Designing an antibody against a bacterial HIRAN domain-containing protein

The target, a bacterial HIRAN domain-containing protein: MPSRKKVILQESPLAGFQYHRGPAIWPFLQLGETLHLKREPSNPHDRYAIAVWFKNEHLGYIPKRENRTLARLLDQGERLEATIIRLLDDDNPWRRIRFQVTWIGERTSEWVS

The starting antibody Fv, numbered sequentially along each chain: VH: QVQLQHSGGGLEQPGGSLRISCAASGFTVSTYAMSWVRQAPGKGLQWVSTIIDDDGNTHYADSVRGRFTVSRDTSKNMVYLQMNSLRVEDTALYYCVKWGRGSDFWGQGTLVTVSS VL: DIQMTQSPATLSVSPGETVTLSCRASQSISQGLAWYRHKAGQAPMILVSGASSLASGAPARFSGSGYGTEFTLTITSLQSEDFAVYYCLQLYNMRVTFGQGTKVEVK

Here is the predicted structure of the unmutated complex.
């Protein structure tokens, strides 16, 4: 069974939780679940914007101050995966969800361990 | 301050219909997942339905599917449960619930009695 | 359908004792489990969310653990208000499912 090389790039909080579908969906989120990163190069407020989605629900964004490198990688066609690593019942929306962004490399041609 | 105020409970005959309501204040109902949960006399808590989106992200317990419809009216900040084809076993105290992740909020409940 | 099975059905104990309640899911629910205390005449009170996170306002004597299919709630030094029915609840999916409850009663 071929495997893919994975490299952890960063950990991020979710920006904009309360302004999108975060409050409706987050009771059902689990640690280890995959979030999808979607580039928004035409976003009028940030040309490096990366939206964070759970299935078809828009939860928020990668914080502006830490999104540029990830945006460039996505624009180059690299595969990035976001995985929930912390869910905290906190009054501060910025503390509720943390996720880890991982680069997914090429599939190896060998069945190695 | 978050409040959930119930209305519309009462007595019905089997086969009848009833709509129960939950008025929210202190938050917007369309922002959160909302559920109905019931407790029949002498029984445990039973989930009835959940609404996440007005456009079809609704869920029902098998015992009420096809008979009950959950909905909400954002302009009035209300959640509704339309109960059709009522059965004696639908007799229960019905709670509406605003889900959080440890900060959920339960209304006081409204009693629905189904008997001939 | 995810089924939640609680054990024991009833537990007779004295104030001050430490008890452990169990909850089993019919399939993995990761950590998507909550625990509630329900006293007659009151709305249910959440104690634990995410299997192990103590809920805001819940007493520190409550703790939860587990992952996947097996979960426990531990109550240290039972107080008078703890003689109640306890429910586990899965929030893994939007078909929120309760266990049948464990009644904790005074011996």
């Amino acid at each position: 069974m071929p495997s893919r090389k994975k490299v952890i790039l960063q950990e991020s909080p979710l920006a904009g939780f309360q302004y999108h579908r975060g409050p409706a969906i987050w009771p059902f989120l689990q640690l280890g679940e995959t979030l999808h990163l979607k580039r928004e190069p035409s976003n009028p407020h940030d040309r490096y914007a990366i939206a964070v989605w759970f299935k078809n629900e828009h939860l928020g964004y990668i914080p502006k101050r830490e999104n540029r490198t990830l945006a460039r990688l996505l624009d180059q066609g690299e595969r990035l995966e976001a995985t929930i690593i912390r869910l905290l019942d906190d009054d501060n929306p910025w503390r509720r969800i943390r996720f880890q962004v991982t680069w997914i490399g090429e599939r190896t041609s060998e069945w190695v361990s | 301050q978050v409040q959930l105020q119930h209305s519309g409970g009462g007595l019905e005959q089997p086969g009848g219909s009833l709509r129960i309501s939950c008025a929210a204040s202190g938050f917007t109902v369309s922002t959160y997942a909302m559920s109905w949960v019931r407790q029949a006399p002498g029984k445990g808590l039973q989930w009835v339905s959940t609404i996440i989106d007005d456009d079809g992200n609704t869920h029902y317990a098998d015992s009420v599917r096809g008979r009950f419809t959950v909905s909400r009216d954002t302009s009035k900040n209300m959640v509704y449960l339309q109960m059709n084809s009522l059965r004696v076993e639908d007799t229960a105290l019905y709670y509406c619930v605003k889900w959080g992740r440890g900060s959920d909020f339960w209304g006081q409940g409204t009693l629905v009695t189904v008997s001939s | 359908d995810i089924q939640m099975t609680q054990s024991p059905a009833t537990l007779s104990v004295s104030p001050g004792e430490t008890v452990t309640l169990s909850c089993r899911a019919s399939q993995s629910i990761s950590q998507g489990l909550a625990w509630y205390r329900h006293k007659a005449g009151q709305a249910p009170m959440i104690l634990v969310s995410g299997a192990s996170s103590l809920a805001s306002g819940a007493p520190a004597r409550f703790s939860g653990s587990g992952y996947g299919t097996e979960f426990t709630l531990t109550i240290t030094s039972l107080q008078s208000e703890d003689f109640a029915v306890y429910y586990c609840l899965q929030l893994y999916n939007m078909r929120v499912t309760f266990g049948q409850g464990t009644k904790v009663e005074v011996k």

All structures and binding outcomes here are computer predictions, not measurements.

The first step combined heavy-chain Trp99Leu in CDR-H3 with light-chain Met94Phe in CDR-L3. The tryptophan had rested against target Pro27, and the methionine against target Phe28. The variant's predicted grip on the target tightened, and both substitutions were kept. Leu99 still met Pro27, while Phe94 reached target Ile25, Phe28 and Phe54, although heavy-chain Arg101 lost its hydrogen bond to the Pro27 backbone. Better nonpolar packing was a plausible cause, but either substitution could have supplied it.

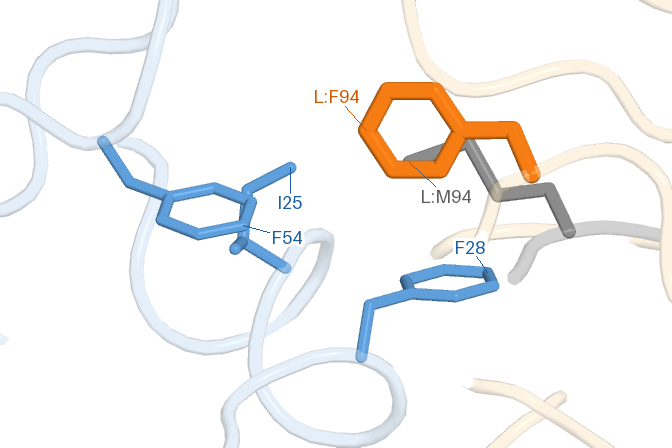
Light-chain Met94Phe beside target Ile25, Phe28 and Phe54, with the old side chain gray, the new one orange and target residues blue. Throughout, dashed lines are the polar contacts of just the one model drawn; the text follows the consensus of the predictions, so the two can differ.

Next came light-chain Val96Leu in CDR-L3, where the valine only grazed target Phe28. Predicted affinity turned out higher, and the leucine joined the best design so far. It packed against Phe28, so its extra carbon probably closed a gap beside the ring.

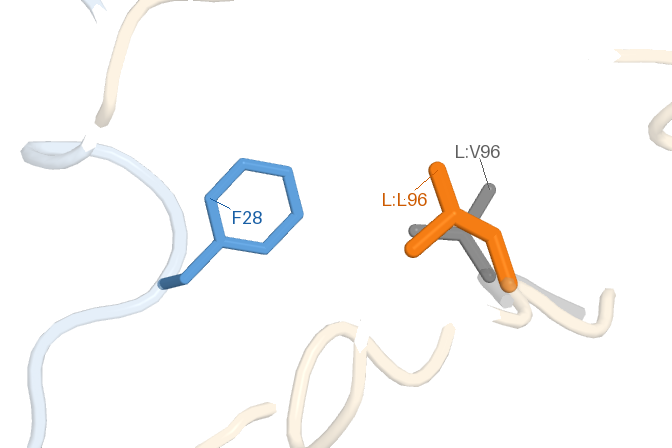
Light-chain Val96Leu beside target Phe28.

The third step made heavy-chain Thr31Tyr in CDR-H1, with Asp53Tyr and Asn57His in CDR-H2. Thr31 had touched target Pro23 and bonded backbone to backbone with Ala24. Asp53 lay near the like-charged target Glu57, to which Asn57 hydrogen-bonded. Introduced into the best design so far, the trio produced a large loss in predicted binding and was dropped. The variant could not be placed reliably, so crowding by the larger rings was only a guess.

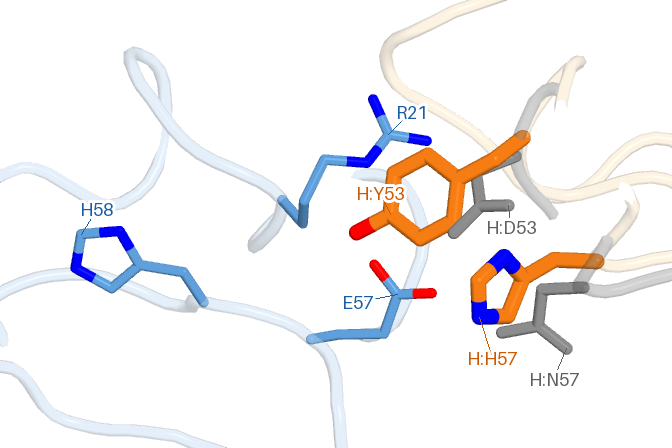
Heavy-chain Asp53Tyr and Asn57His laid onto the earlier design's pose, with target Arg21, Glu57 and His58.

Light-chain Tyr92Lys then replaced a CDR-L3 ring that lay against target Gln30. The modelled grip neither tightened nor loosened appreciably, and the tyrosine stayed. The lysine formed a salt bridge with target Glu33, which may merely have compensated for the lost packing.

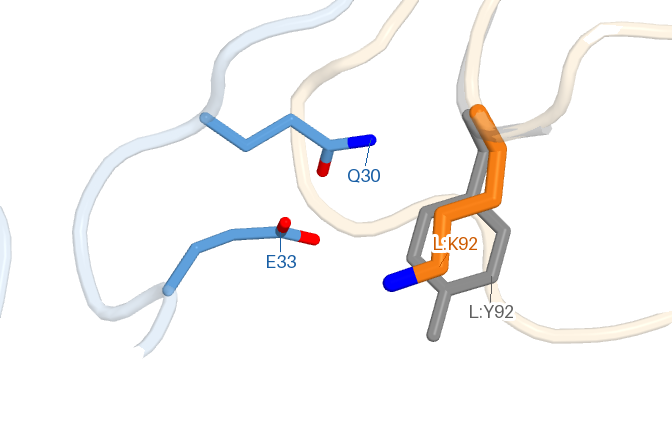
Light-chain Tyr92Lys with target Gln30 and Glu33.

The fifth step tried light-chain Tyr92Lys again, alongside heavy-chain Thr58Ile in CDR-H2 and Gly100Asp in CDR-H3. Tyr92 still met target Gln30, Thr58 had no lasting contact, and Gly100 brushed target Pro27. Computed affinity came out higher, and all three were carried forward. Ile58 made no consistent contact, Asp100 skimmed target Trp26, Pro27, Asp89 and Arg96, and Lys92 only brushed Gln30 and Glu33. Elsewhere, heavy-chain Asp53 regained a salt bridge to target Arg21 that the starting design had made. Since Lys92 alone had been neutral, the heavy-chain substitutions probably contributed, perhaps by adjusting the loops.

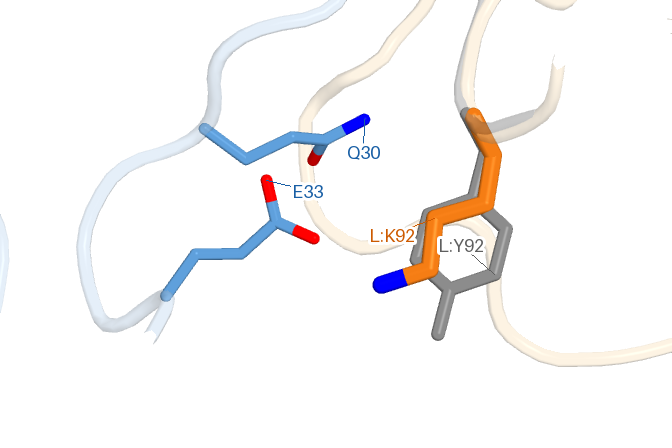
Light-chain Tyr92Lys with target Gln30 and Glu33.

Heavy-chain Asp53Lys was then paired with light-chain Gly32Asn in CDR-L1. The aspartate held that salt bridge, and the glycine's backbone hydrogen-bonded to target Gln30. Together the substitutions produced a loss in predicted binding and were discarded. Lys53 lay against Arg21, replacing an attraction with like charges. Asn32 packed against Gln30 and bonded to the target Phe28 backbone, but light-chain Gln31 lost its backbone bond to Gln30. Either disturbance could have been responsible.

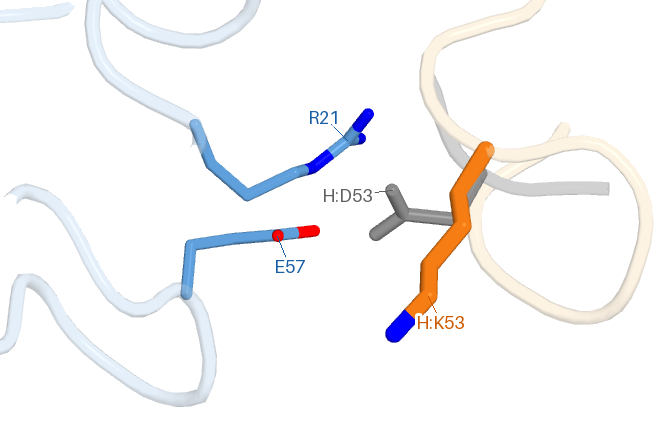
Heavy-chain Asp53Lys with target Arg21 and Glu57.

The seventh step combined heavy-chain Ile52Val in CDR-H2, heavy-chain Asp100Pro and light-chain Phe94Gly. Ile52 had touched target Phe28 and bonded through its backbone to Arg21, Asp100 made only glancing contacts, and Phe94 covered target Ile25 and Phe28. The predicted grip loosened greatly, and none was kept. No dependable pose emerged. Trimming two side chains around Phe28 may have left a cavity, or proline may have distorted CDR-H3.

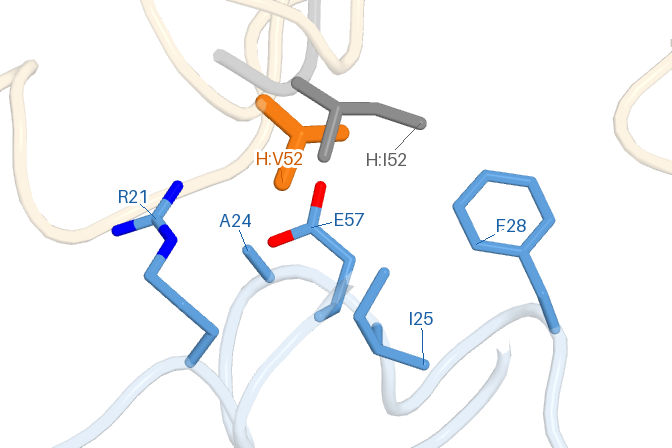
Heavy-chain Ile52Val laid onto the earlier design's pose, with target Arg21, Ala24, Ile25, Phe28 and Glu57.

Heavy-chain Tyr32Asn in CDR-H1 came next, with light-chain Gln31Asn and Gly32Ser in CDR-L1. The tyrosine had leaned on target Pro23, the glutamine lay against target Gln30 and Leu31, and both light-chain backbones bonded to Gln30. Predicted affinity turned out far lower, and the variant was set aside. Ser32 bonded to and packed against Gln30, but both asparagines barely reached their former partners. Shortening those side chains probably cost more than the serine returned.

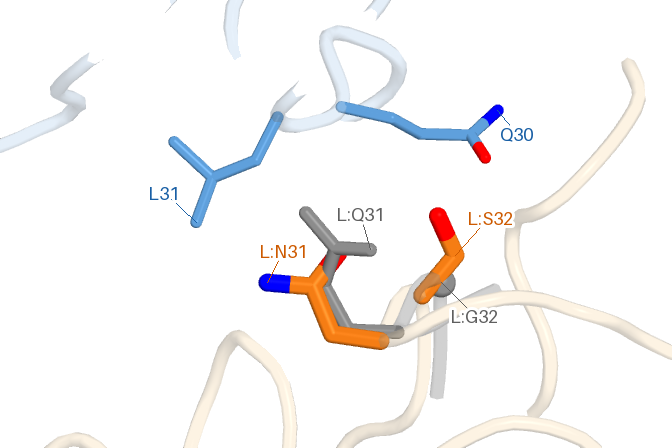
Light-chain Gln31Asn and Gly32Ser with target Gln30 and Leu31.

The ninth step made heavy-chain Ser30Glu and Thr31Tyr in CDR-H1, plus light-chain Phe94Tyr. Ser30 had a backbone bond to target Arg21, Thr31 met target Pro23 and Ala24, and Phe94 met target Ile25 and Phe28. The set produced no net change in modelled binding and was not adopted. Packing against Pro23 and Ile25 was lost, but the backbone bonds and the Phe28 contact survived and perhaps mattered more. Tolerance of Tyr31 here shifted suspicion for the third step toward CDR-H2.

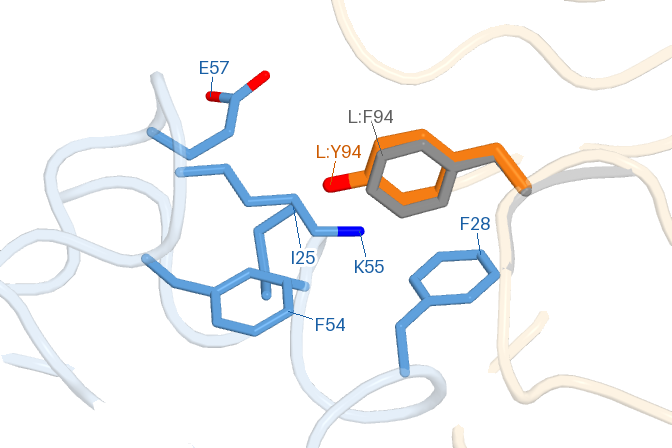
Light-chain Phe94Tyr with target Ile25, Phe28, Phe54, Lys55 and Glu57.

Heavy-chain Asn57Asp and Leu99Ile were then tried with light-chain Leu96Arg. Asn57 had bonded to target Glu57, Leu99 rested on target Pro27, and Leu96 by now only grazed target Phe28. The computed grip loosened sharply, and all three were rejected. With no trustworthy pose, the cause remained uncertain. Aspartate could have repelled Glu57, arginine could have brought a charge into nonpolar surroundings, or isoleucine's branching could have fitted poorly.

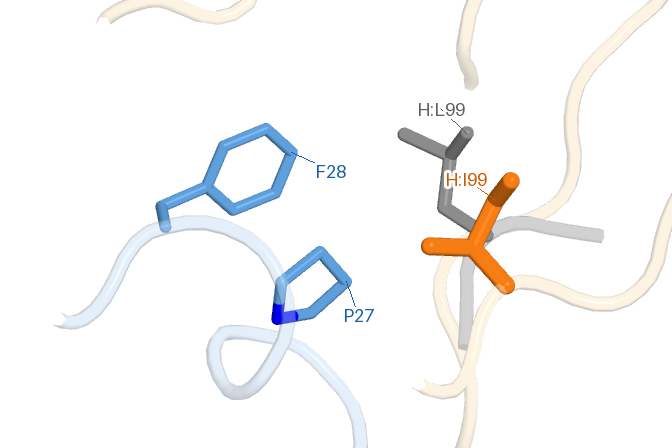
Heavy-chain Leu99Ile with target Pro27 and Phe28.

The eleventh step was heavy-chain Arg101Ile alone. This CDR-H3 arginine hydrogen-bonded to the backbone of target Trp26 and Leu29 and packed against Trp26, Pro27 and Asp89. Predicted affinity was far lower, so the arginine stayed. Isoleucine still touched Trp26 and Pro27, but its side chain could donate no hydrogen bonds, the likeliest reason for the loss. Heavy-chain Ile52 gained contact with target Ala24, while heavy-chain Ala33 lost Phe28.

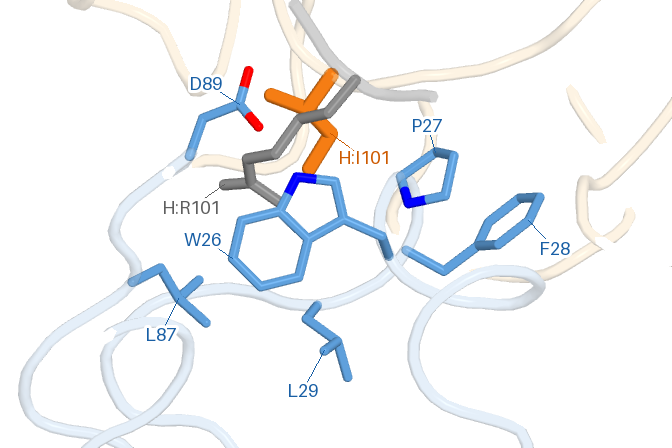
Heavy-chain Arg101Ile with target Trp26, Pro27, Phe28, Leu29, Leu87 and Asp89.

Light-chain Phe94Met then restored the original residue in place of the ring covering target Ile25 and Phe28. It produced essentially no change in predicted binding, and phenylalanine was retained. Methionine kept only the Phe28 contact, which apparently sufficed. This hinted that heavy-chain Trp99Leu had driven the first step's gain, though the surrounding design had since changed.

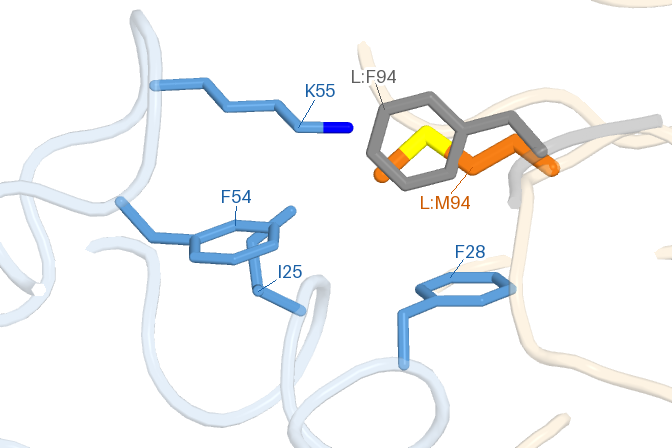
Light-chain Phe94Met with target Ile25, Phe28, Phe54 and Lys55.

The thirteenth step combined heavy-chain Ser30Gly with light-chain Ser30Asn in CDR-L1 and Leu91Met in CDR-L3. The old residues had, respectively, a backbone bond to target Arg21, a faint contact with Gln30, and packing against Phe28. The modelled grip stayed about the same, and the best design so far stood. All those contacts persisted, which probably explained the result, and Met91 also reached target Pro27 without evident benefit.

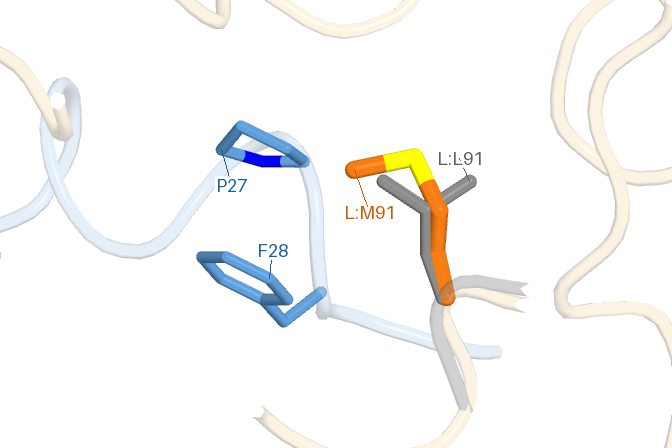
Light-chain Leu91Met with target Pro27 and Phe28.

Heavy-chain Tyr32Ser was next paired with light-chain Leu96Phe. The tyrosine had covered target Pro23, and the leucine lightly touched target Phe28. Computed affinity fell steeply, and the pair was dropped. Phe96 packed against Phe28, but Ser32 only skimmed target Ala24, and heavy-chain Thr31 lost Pro23 too. As in the eighth step, removing this tyrosine accompanied a large loss, suggesting that its ring mattered, though it was never replaced alone.

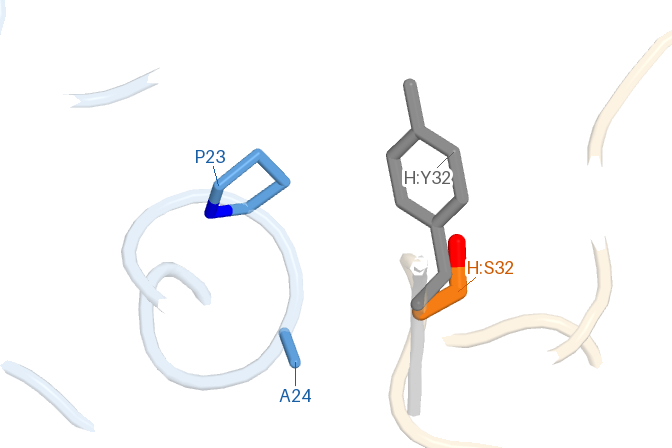
Heavy-chain Tyr32Ser with target Pro23 and Ala24.

Light-chain Ser30Gly removed a side chain that scarcely reached target Gln30. It produced no net change in predicted binding and was not kept. Glycine remained just as peripheral, while light-chain Ile29 gained a backbone bond to Gln30 and heavy-chain Ala33 lost contact with target Phe28. The serine side chain apparently contributed little.

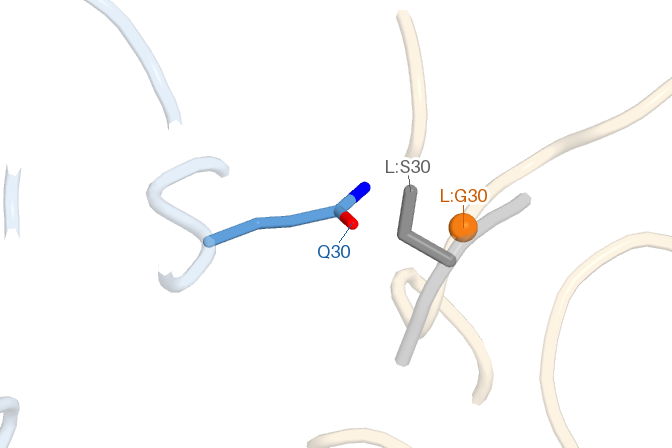
Light-chain Ser30Gly with target Gln30.

The best design overall came from the fifth step, with heavy-chain Thr58Ile, Trp99Leu and Gly100Asp and light-chain Tyr92Lys, Met94Phe and Val96Leu. It was predicted to bind far better than the start, with a confidently modelled interface.

Its sequence: VH: QVQLQHSGGGLEQPGGSLRISCAASGFTVSTYAMSWVRQAPGKGLQWVSTIIDDDGNIHYADSVRGRFTVSRDTSKNMVYLQMNSLRVEDTALYYCVKLDRGSDFWGQGTLVTVSS VL: DIQMTQSPATLSVSPGETVTLSCRASQSISQGLAWYRHKAGQAPMILVSGASSLASGAPARFSGSGYGTEFTLTITSLQSEDFAVYYCLQLKNFRLTFGQGTKVEVK

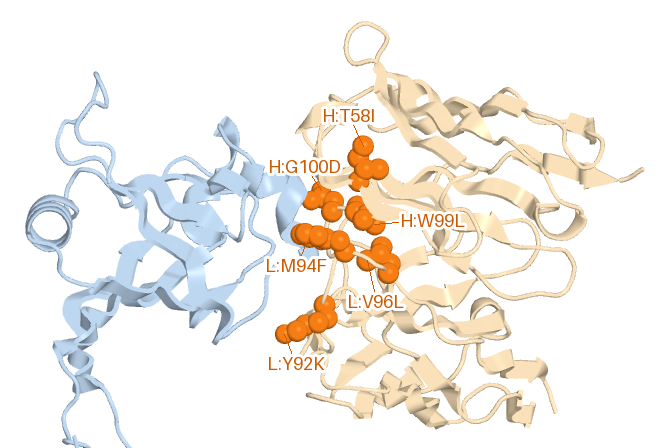
The whole final complex, with the target pale blue, the binder pale orange and side chains that differ from the start as orange spheres.

The predictions favored nonpolar cover for target Pro27 and Phe28, supplied by heavy-chain Ala33, Ile52 and Leu99 and light-chain Leu91, Phe94 and Leu96. Leucine outperformed valine at light-chain 96, while methionine served as well as phenylalanine at light-chain 94. The clearest single requirement was heavy-chain Arg101, bonding to the target backbone at Trp26 and Leu29. Grouped substitutions also supported keeping heavy-chain Tyr32 on target Pro23, heavy-chain Asp53 opposite target Arg21, neutral heavy-chain Asn57 beside target Glu57, and light-chain Gln31 and Gly32 against target Gln30. Position 30 of either chain and light-chain 92 were tolerant. The predictions argued against a nonpolar replacement for Arg101 and, less directly, against shrinking heavy-chain Tyr32, stripping or charging the side chains around target Phe28, and facing target Arg21 or Glu57 with further like charges.